Our target is an IS110 family transposase from Actinomycetes, or possibly just one domain of it. The site we are looking at combines a beta strand, a neighbouring helix with exposed aromatic side chains, and the loops nearby.

Here is the target sequence: MEIVYPRVAAIDVHKKQVTVAIRTPGERAGQRRQQVRKLPTYHRSLREMAAWLVEQGVTHVAMEATGIYWKPVFHALSETDAGPLRP

And here is the starting binder, a nanobody of 124 residues, numbered sequentially and not by an antibody scheme: QVQLVESGGGLVQPGGSLRLSCAASGFTLNDYTMGWFRQDPGKEREFVAALKAGKHIMAYADSVKGRFTISRDNAKNTLYLQMNNPKPEDTAVYYCARLKSNDGGVDARYVAYWGQGTQVTVSS

Predicted complex (target, then binder):
């Protein structure tokens, strides 16, 4: 049985743009809240994205990209405490 | 002294599941970015998944997204690849890899250590 984490992010990386979706618990039991942002693939924008994920308490991040464009995103996330710290 | 030993490969039916293990010795697995790669005969090694040192930040090749999950168990110093809903095109030798930690990349050119590989065969 797969563990479902309550505060997660999925990142879809393109050459000039990143789409990041956060899924978190809603205000009521059983509800899920989703927030989506699109950001340019600039180092400063990726750092702001990483900070946003930390602010939202995101613990797990999964990303998908074709080719090499995911590398700057992976690097930016490792510069902060964004992403999963523990279950 | 660094060793990576893969296990858990074998024959699996499409739609089934298989879990690969990579026992690490000579270093603390959580201190390094780790990955899984795979290789068909006569082709270059292809990135499958990576897990960032000390964090729950995962990257997946587009071809395996939603089906494969990379994880680690720090108490056992072991890296895992859970292969759900495998397809015939997932047939390959799978390699555990320790990446050069400072590059942030998961390209085969940035692998510091490779395991010996474990064969996964997906057939009907």

Every structure and every change in binding you will hear about is computed, and none is measured. At the start, the binder's residues 56 to 60, in and just beyond CDR2, make backbone hydrogen bonds with Val61 and Met63 of the target strand. On the target helix, Trp70 meets the binder's Phe47, Ala59 and Val106, while Phe74 meets its Thr33, Lys52, Ile57 and Ala59. The binder's Asp107, in CDR3, forms a salt bridge with target Lys71. Each mutant is made from the running best and compared with it.

We begin in CDR3. As a result of Gly105Asn, predicted affinity increases. The glycine has no steady contact with the target, and the asparagine only brushes target Lys71, while the binder's Ala59 loses its contact with target Phe74. Those contacts hardly explain a gain, though replacing a flexible glycine may steady the loop. This mutant becomes the running best.

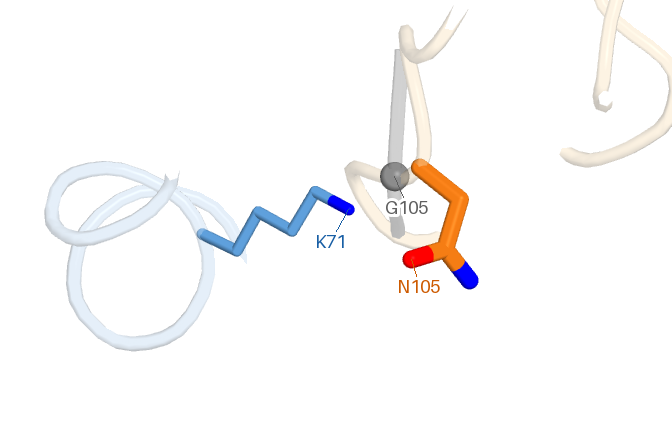
Gly105Asn beside target Lys71, with the old side chain in gray, the new one in orange and target residues in blue, as in all the close-ups. Here and below, any dashes link polar atoms that lie close in one sampled model; the text counts only contacts that most of the models share.

Next come Lys52Arg and Met58Ile, both in CDR2. The predicted verdict is a large loss. Lys52 lies against target Phe74 and Ser78 and hydrogen-bonds to the serine, while Met58 pairs its backbone with target Val61 and Met63. The mutant cannot be placed on the target with confidence. A broader charged tip or a branched side chain in the paired strand could be responsible, and we cannot tell which.

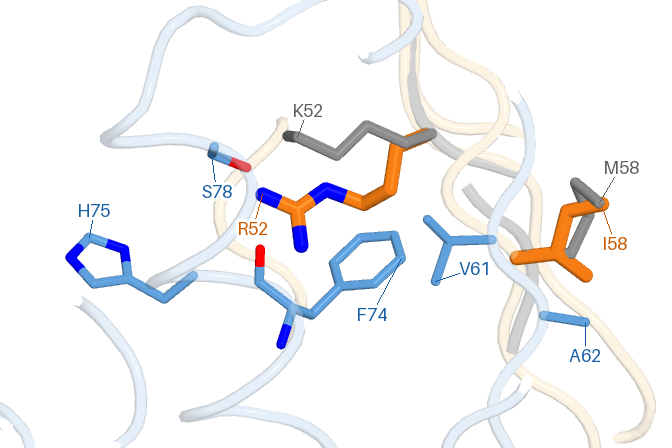
Lys52Arg and Met58Ile laid onto the earlier design's pose, with target Val61, Ala62, Phe74, His75 and Ser78.

What Ile57Tyr produces, in the prediction, is far weaker binding. This CDR2 isoleucine nestles against Phe74 and Leu77 of the target helix, and with tyrosine no reliable binding arrangement emerges. A long ring ending in a hydroxyl is probably a poor match for this hydrophobic spot between strand and helix.

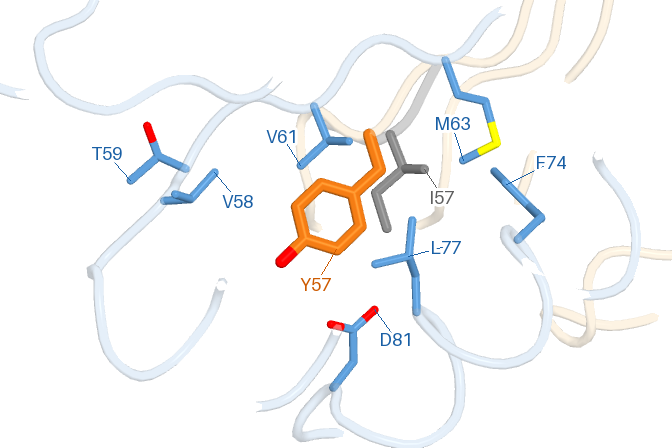
Ile57Tyr among target Val61, Met63, Phe74, Leu77 and Asp81.

After Asn102Arg and Gly104Glu in CDR3, the binder is expected to hold on about as tightly as the running best does. Position 102 has no steady target contact with either side chain. Gly104 grazes target Trp70, Lys71 and Phe74, and the glutamate is just as peripheral, skimming Trp70, Lys71, His75 and Ser78. The binder's Ala59 regains target Phe74, with no evident benefit, and we keep neither mutation.

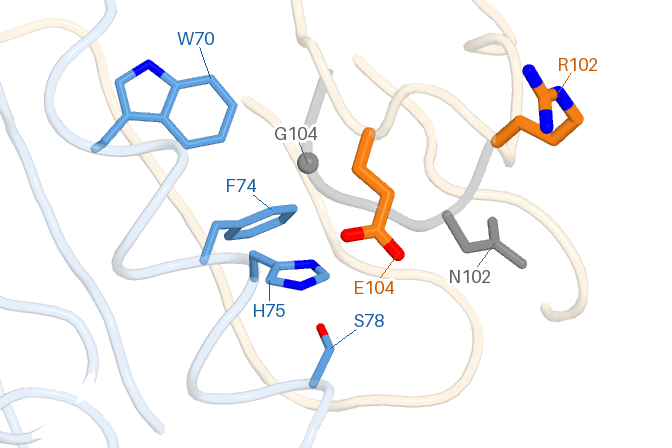
Asn102Arg and Gly104Glu, with target Trp70, Phe74, His75 and Ser78.

All told, the mutant with Asp103Gly and Gly104Glu is predicted to bind much as the running best does. The glycine gives up the aspartate's faint contact with target Phe74 and His75. The glutamate lightly touches those two and Ser78, and the binder's Ala59 again reaches Phe74. This stretch of CDR3 seems to contribute little, and the running best stands.

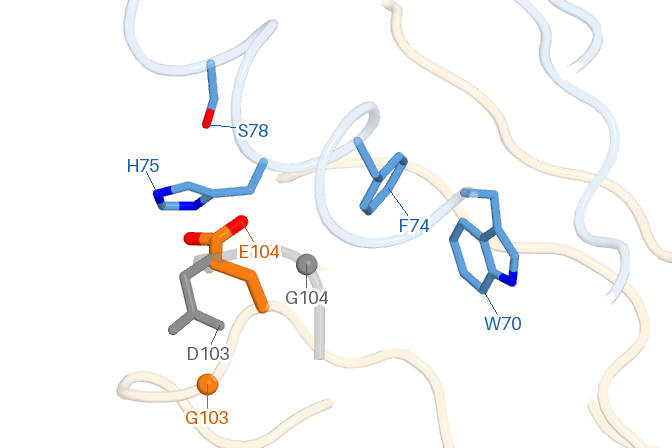
Asp103Gly and Gly104Glu near target Trp70, Phe74, His75 and Ser78.

Following Ala59Val in CDR2, the binder is computed to bind about as strongly as before. The alanine sits against target Met63 and Trp70, and valine adds Ala65 and Phe74. The binder's Phe47 and Met58 also pick up target Ala65 and His60, respectively. So more contact need not mean a better prediction, and we keep the alanine.

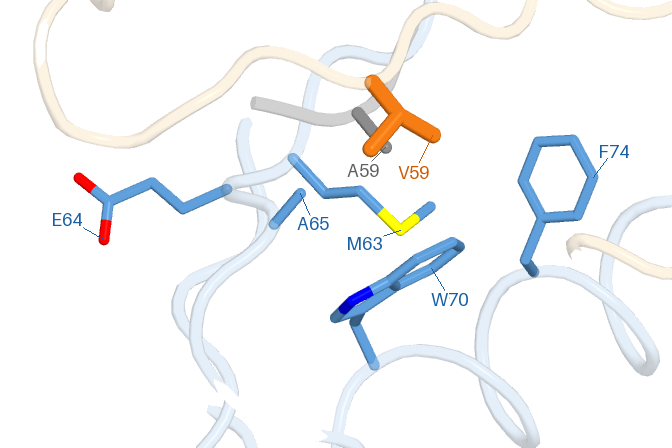
Ala59Val among target Met63, Glu64, Ala65, Trp70 and Phe74.

As a result of Lys52Met and Ala59Phe together, predicted affinity holds. Methionine keeps the lysine's contact with target Phe74 but loses Ser78. The phenylalanine stays on target Met63 and trades Trp70 for Phe74, while the binder's Ile57 comes off Phe74. Both mutations could be neutral, or one could be masking the other. The pair is not carried forward.

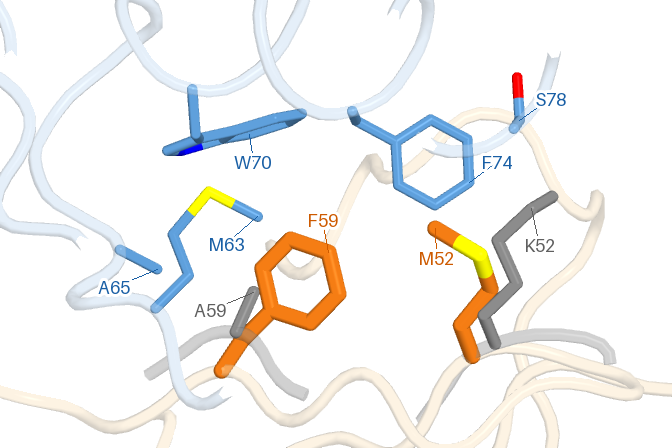
Lys52Met and Ala59Phe, with target Met63, Ala65, Trp70, Phe74 and Ser78.

Now take Asn105Arg in CDR3. The computed verdict is a heavy loss. The asparagine lightly touches target Lys71, whereas the arginine mutant has no trustworthy position on the target. A plausible reading is that a long, positive side chain is unwelcome beside that lysine, which already has the binder's Arg109 nearby.

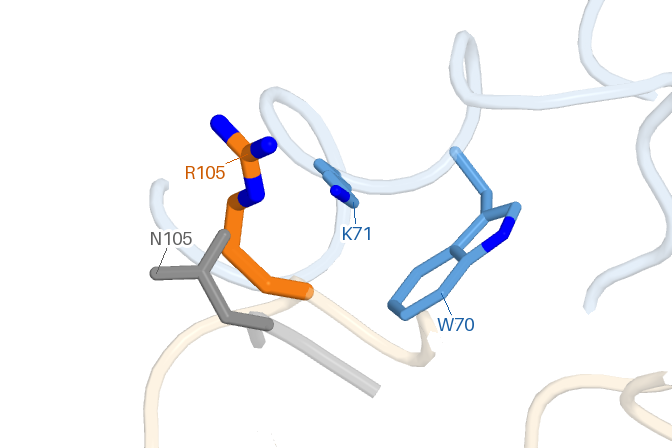
Asn105Arg laid onto the earlier design's pose, beside target Trp70 and Lys71.

What Lys52Met produces on its own is tighter predicted binding. The hydrogen bond to target Ser78 goes, but methionine rests against both Phe74 and Ser78. It offers a similar flexible reach without a charge to bury beside an aromatic ring, which may be worth more than that bond. It also suggests that Ala59Phe was cancelling a gain in the earlier pair. Met52 joins the running best.

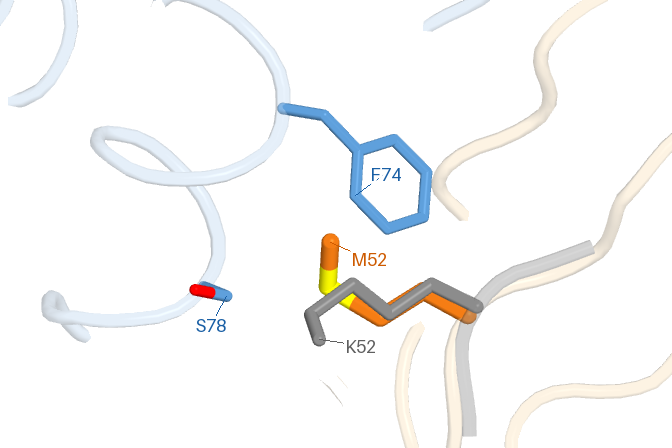
Lys52Met against target Phe74 and Ser78.

After His56Val in CDR2 and Asn105Trp in CDR3, the binder is predicted to hold on more loosely than the running best does. Valine preserves the histidine's contact with target His60 and its backbone bond to Val61, and adds Leu85. In the running best, Asn105 now hydrogen-bonds to target Lys71, whereas tryptophan only leans on it. That missing bond may matter, but the two mutations cannot be separated.

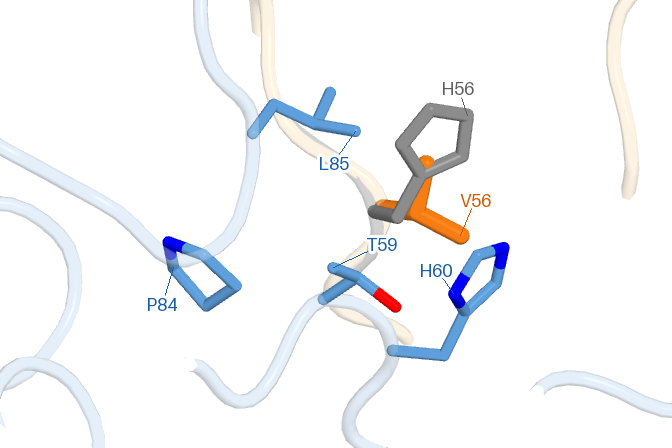
His56Val, with target Thr59, His60, Pro84 and Leu85.

All told, the mutant with Ile57Leu and Met58Leu is expected to bind far more weakly. Ile57 fits against target Val61, Phe74 and Leu77, and the backbone of Met58 bonds to Val61 and Met63. With two leucines, the predicted complex becomes too uncertain to read. Both mutations keep the stretch hydrophobic, so shape or backbone preference presumably matters at one or both of these CDR2 positions.

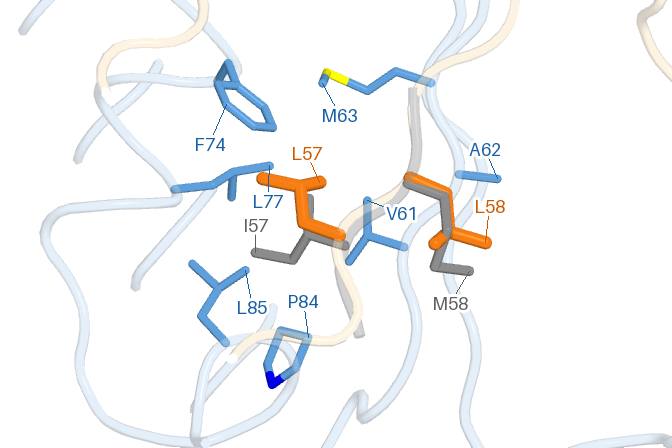
Ile57Leu and Met58Leu, with target Val61, Ala62, Met63, Phe74, Leu77 and Leu85.

Following Met52Ile, the binder is predicted to bind more weakly. Methionine spans target Phe74 and Ser78, but isoleucine reaches only Phe74. Being nonpolar is evidently not enough here, and a longer, unbranched chain seems to follow the helix surface better. Methionine stays.

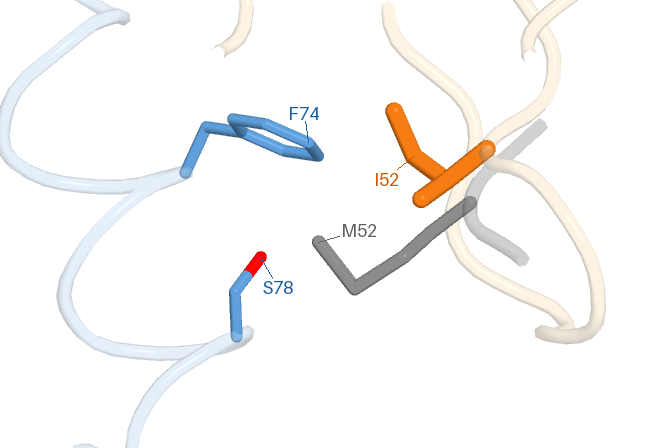
Met52Ile beside target Phe74 and Ser78.

As a result of Gly54Ser in CDR2 and Asn105Asp in CDR3, computed affinity is essentially unchanged. The glycine skims target Leu85, Arg86 and Pro87, and the serine skims only Leu85. You might expect aspartate to pair with target Lys71, but it replaces the asparagine's hydrogen bond with a glancing contact. The binder's Met52 gains target Leu77, and we keep neither mutation.

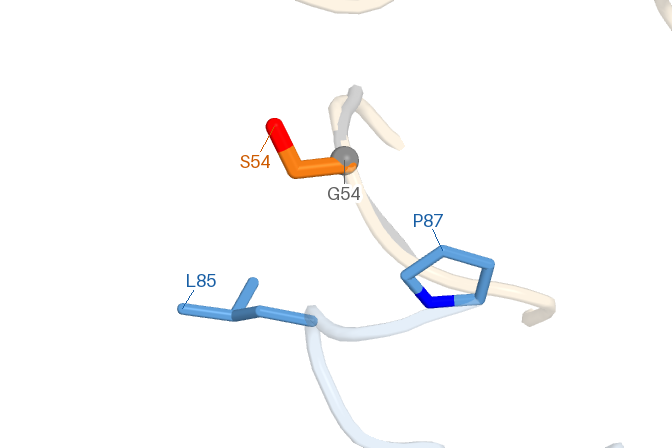
Gly54Ser near target Leu85 and Pro87.

Now we try His56Asn in CDR2 with Leu99Ala in CDR3. The predicted verdict is a gain. Asparagine keeps the backbone bond to target Val61 and the contact with His60, and adds a hydrogen bond to that histidine. Position 99 has no steady target contact before or after. Elsewhere, the binder's Ala50 meets target Phe74, its Met52 reaches Leu77 and its Lys55 bonds to the Leu77 backbone, although Asn105 loses its bond to Lys71. CDR2 seems to settle closer, either mutation could be the cause, and both enter the running best.

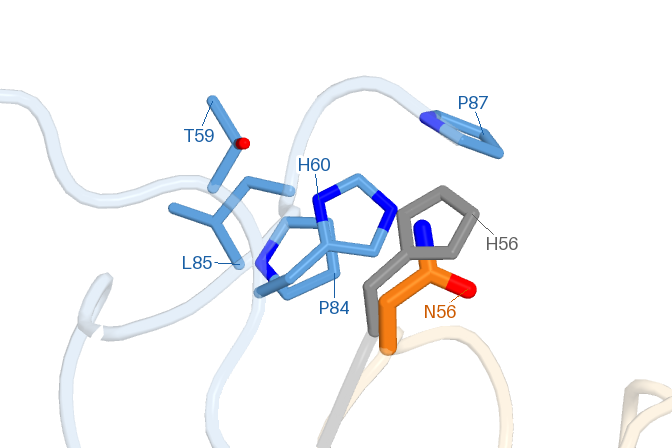
His56Asn, with target Thr59, His60, Pro84, Leu85 and Pro87.

What Thr33Leu in CDR1 and Asn105Asp in CDR3 produce is weaker modelled binding. Locally, both look attractive: leucine firms up a faint contact with target Phe74, and aspartate turns a light touch on Lys71 into a salt bridge. But the binder's Ala50 comes off target Trp70 and Phe74, and Asn56 loses its bond to target His60. The new contacts may come at the expense of CDR2's fit, so we leave them behind.

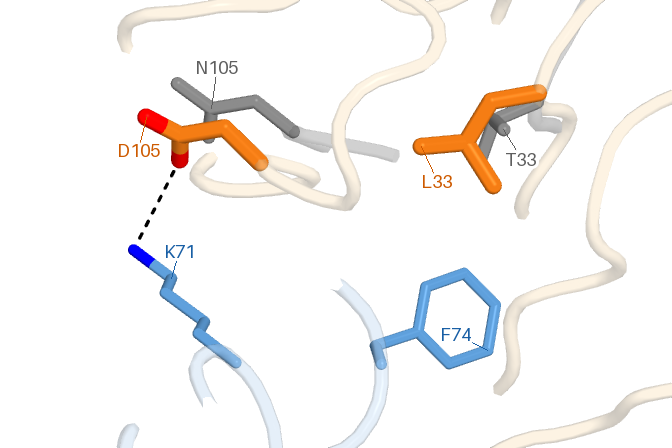
Thr33Leu and Asn105Asp, with target Lys71 and Phe74.

After Val106Thr in CDR3, the binder is expected to hold on more loosely than the running best does. Both side chains lie against target Trp70, but threonine swaps a methyl for a hydroxyl, probably a poorer partner for that ring. Once again, the binder's Ala50 loses target Trp70 and Phe74, and Asn56 loses its bond to His60. We keep the valine.

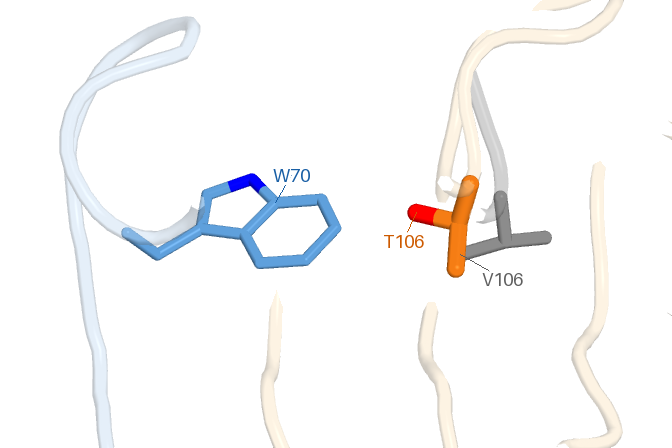
Val106Thr against target Trp70.

All told, the mutant with Met52Lys and Asn56His, which restores two starting residues, is predicted to bind more weakly. Lysine recovers the hydrogen bond to target Ser78 and stays on Phe74, but gives up Leu77. Histidine retains the backbone pairing without the bond to target His60. The binder's Lys55 also loses its bonds to the backbone of target Leu77 and Thr80. This fits the earlier preference for methionine, though it does not isolate position 56.

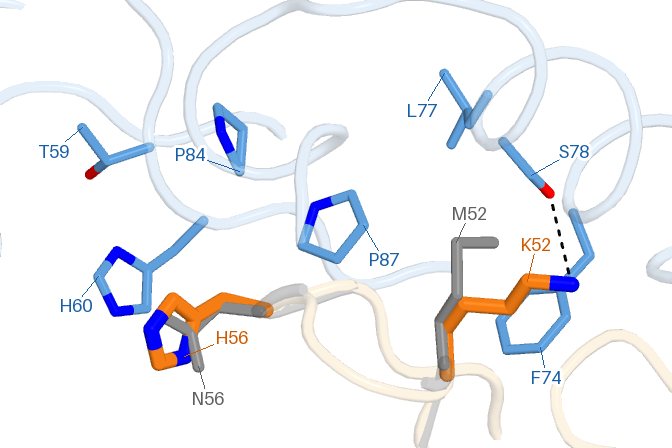
Met52Lys and Asn56His, with target His60, Phe74, Leu77, Ser78 and Pro87.

Following Ala59Met, the binder is computed to bind much more weakly. Here the alanine touches target Met63, Trp70 and Phe74, and methionine keeps only the first two. The binder's Ala50 loses both aromatic rings, and Lys55 loses its bond to the target's Leu77 backbone. Earlier designs accommodate valine and, alongside Lys52Met, phenylalanine, so size alone is not the explanation. Methionine may disturb the particular fit CDR2 now has, and alanine stays.

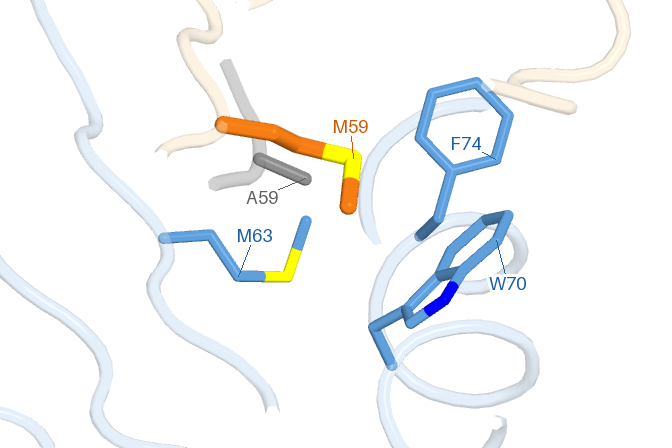
Ala59Met among target Met63, Trp70 and Phe74.

As a result of Val106Ile and Tyr110Asp in CDR3, predicted affinity rises. Valine rests on target Trp70, whereas isoleucine only grazes Trp70 and Lys71, and position 110 has no steady target contact either way. The binder's Asn56 gains target Pro87 but loses its bond to His60, and Lys55 loses its bond to target Leu77. These contacts do not account for the gain, and neither mutation can claim it alone. Both are kept.

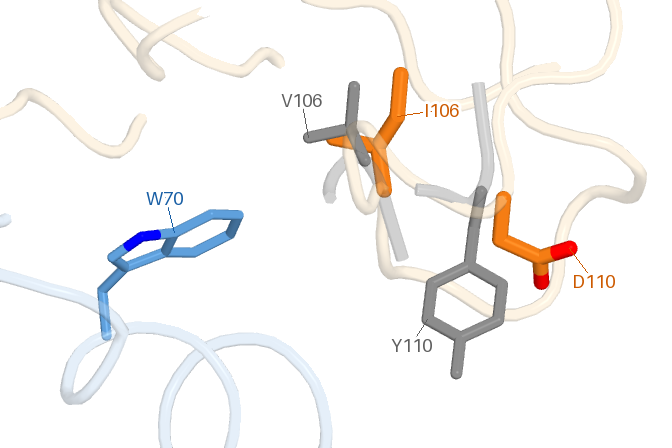
Val106Ile and Tyr110Asp, with target Trp70.

That mutant is the best overall, carrying Lys52Met, His56Asn, Leu99Ala, Gly105Asn, Val106Ile and Tyr110Asp. Its modelled interface is confident, and it is predicted to bind far better than the starting design.

Here is its sequence: QVQLVESGGGLVQPGGSLRLSCAASGFTLNDYTMGWFRQDPGKEREFVAALMAGKNIMAYADSVKGRFTISRDNAKNTLYLQMNNPKPEDTAVYYCARAKSNDGNIDARDVAYWGQGTQVTVSS

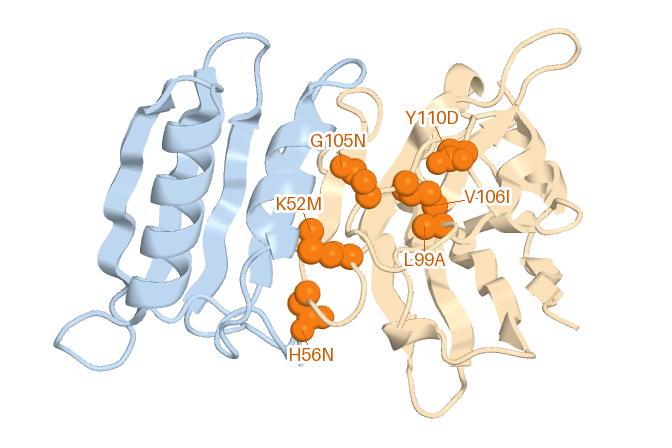
The whole final complex, with the target in pale blue, the binder in pale orange and the side chains that differ from the start as orange spheres.

So what does this target want? The predictions favor a binder whose CDR2 and adjoining framework pair with the target strand, with Asn56, Met58, Tyr60 and Asp62 making backbone bonds to target Val61, Met63 and Ala65. Beside that strand, they favor nonpolar cover for target Trp70, Phe74 and Leu77, supplied by the binder's Phe47, Ala50, Met52, Ile57 and Ala59. Position 52 does best with flexible, uncharged methionine, and position 59 needs nothing larger than alanine. Ile57 and Met58 are best left alone, since every mutant touching them loses a dependable pose.

At the edges, the predictions favor small polar side chains: asparagine at 105, next to the salt bridge between the binder's Asp107 and target Lys71, and asparagine at 56, though that one arrives with Leu99Ala. Position 106 appears to prefer a nonpolar residue near target Trp70, while positions 102 to 104 seem tolerant. The predictions argue against tyrosine at 57, methionine at 59, isoleucine at 52, arginine at 105 and threonine at 106, and against buying a new contact at the cost of CDR2's fit on the helix.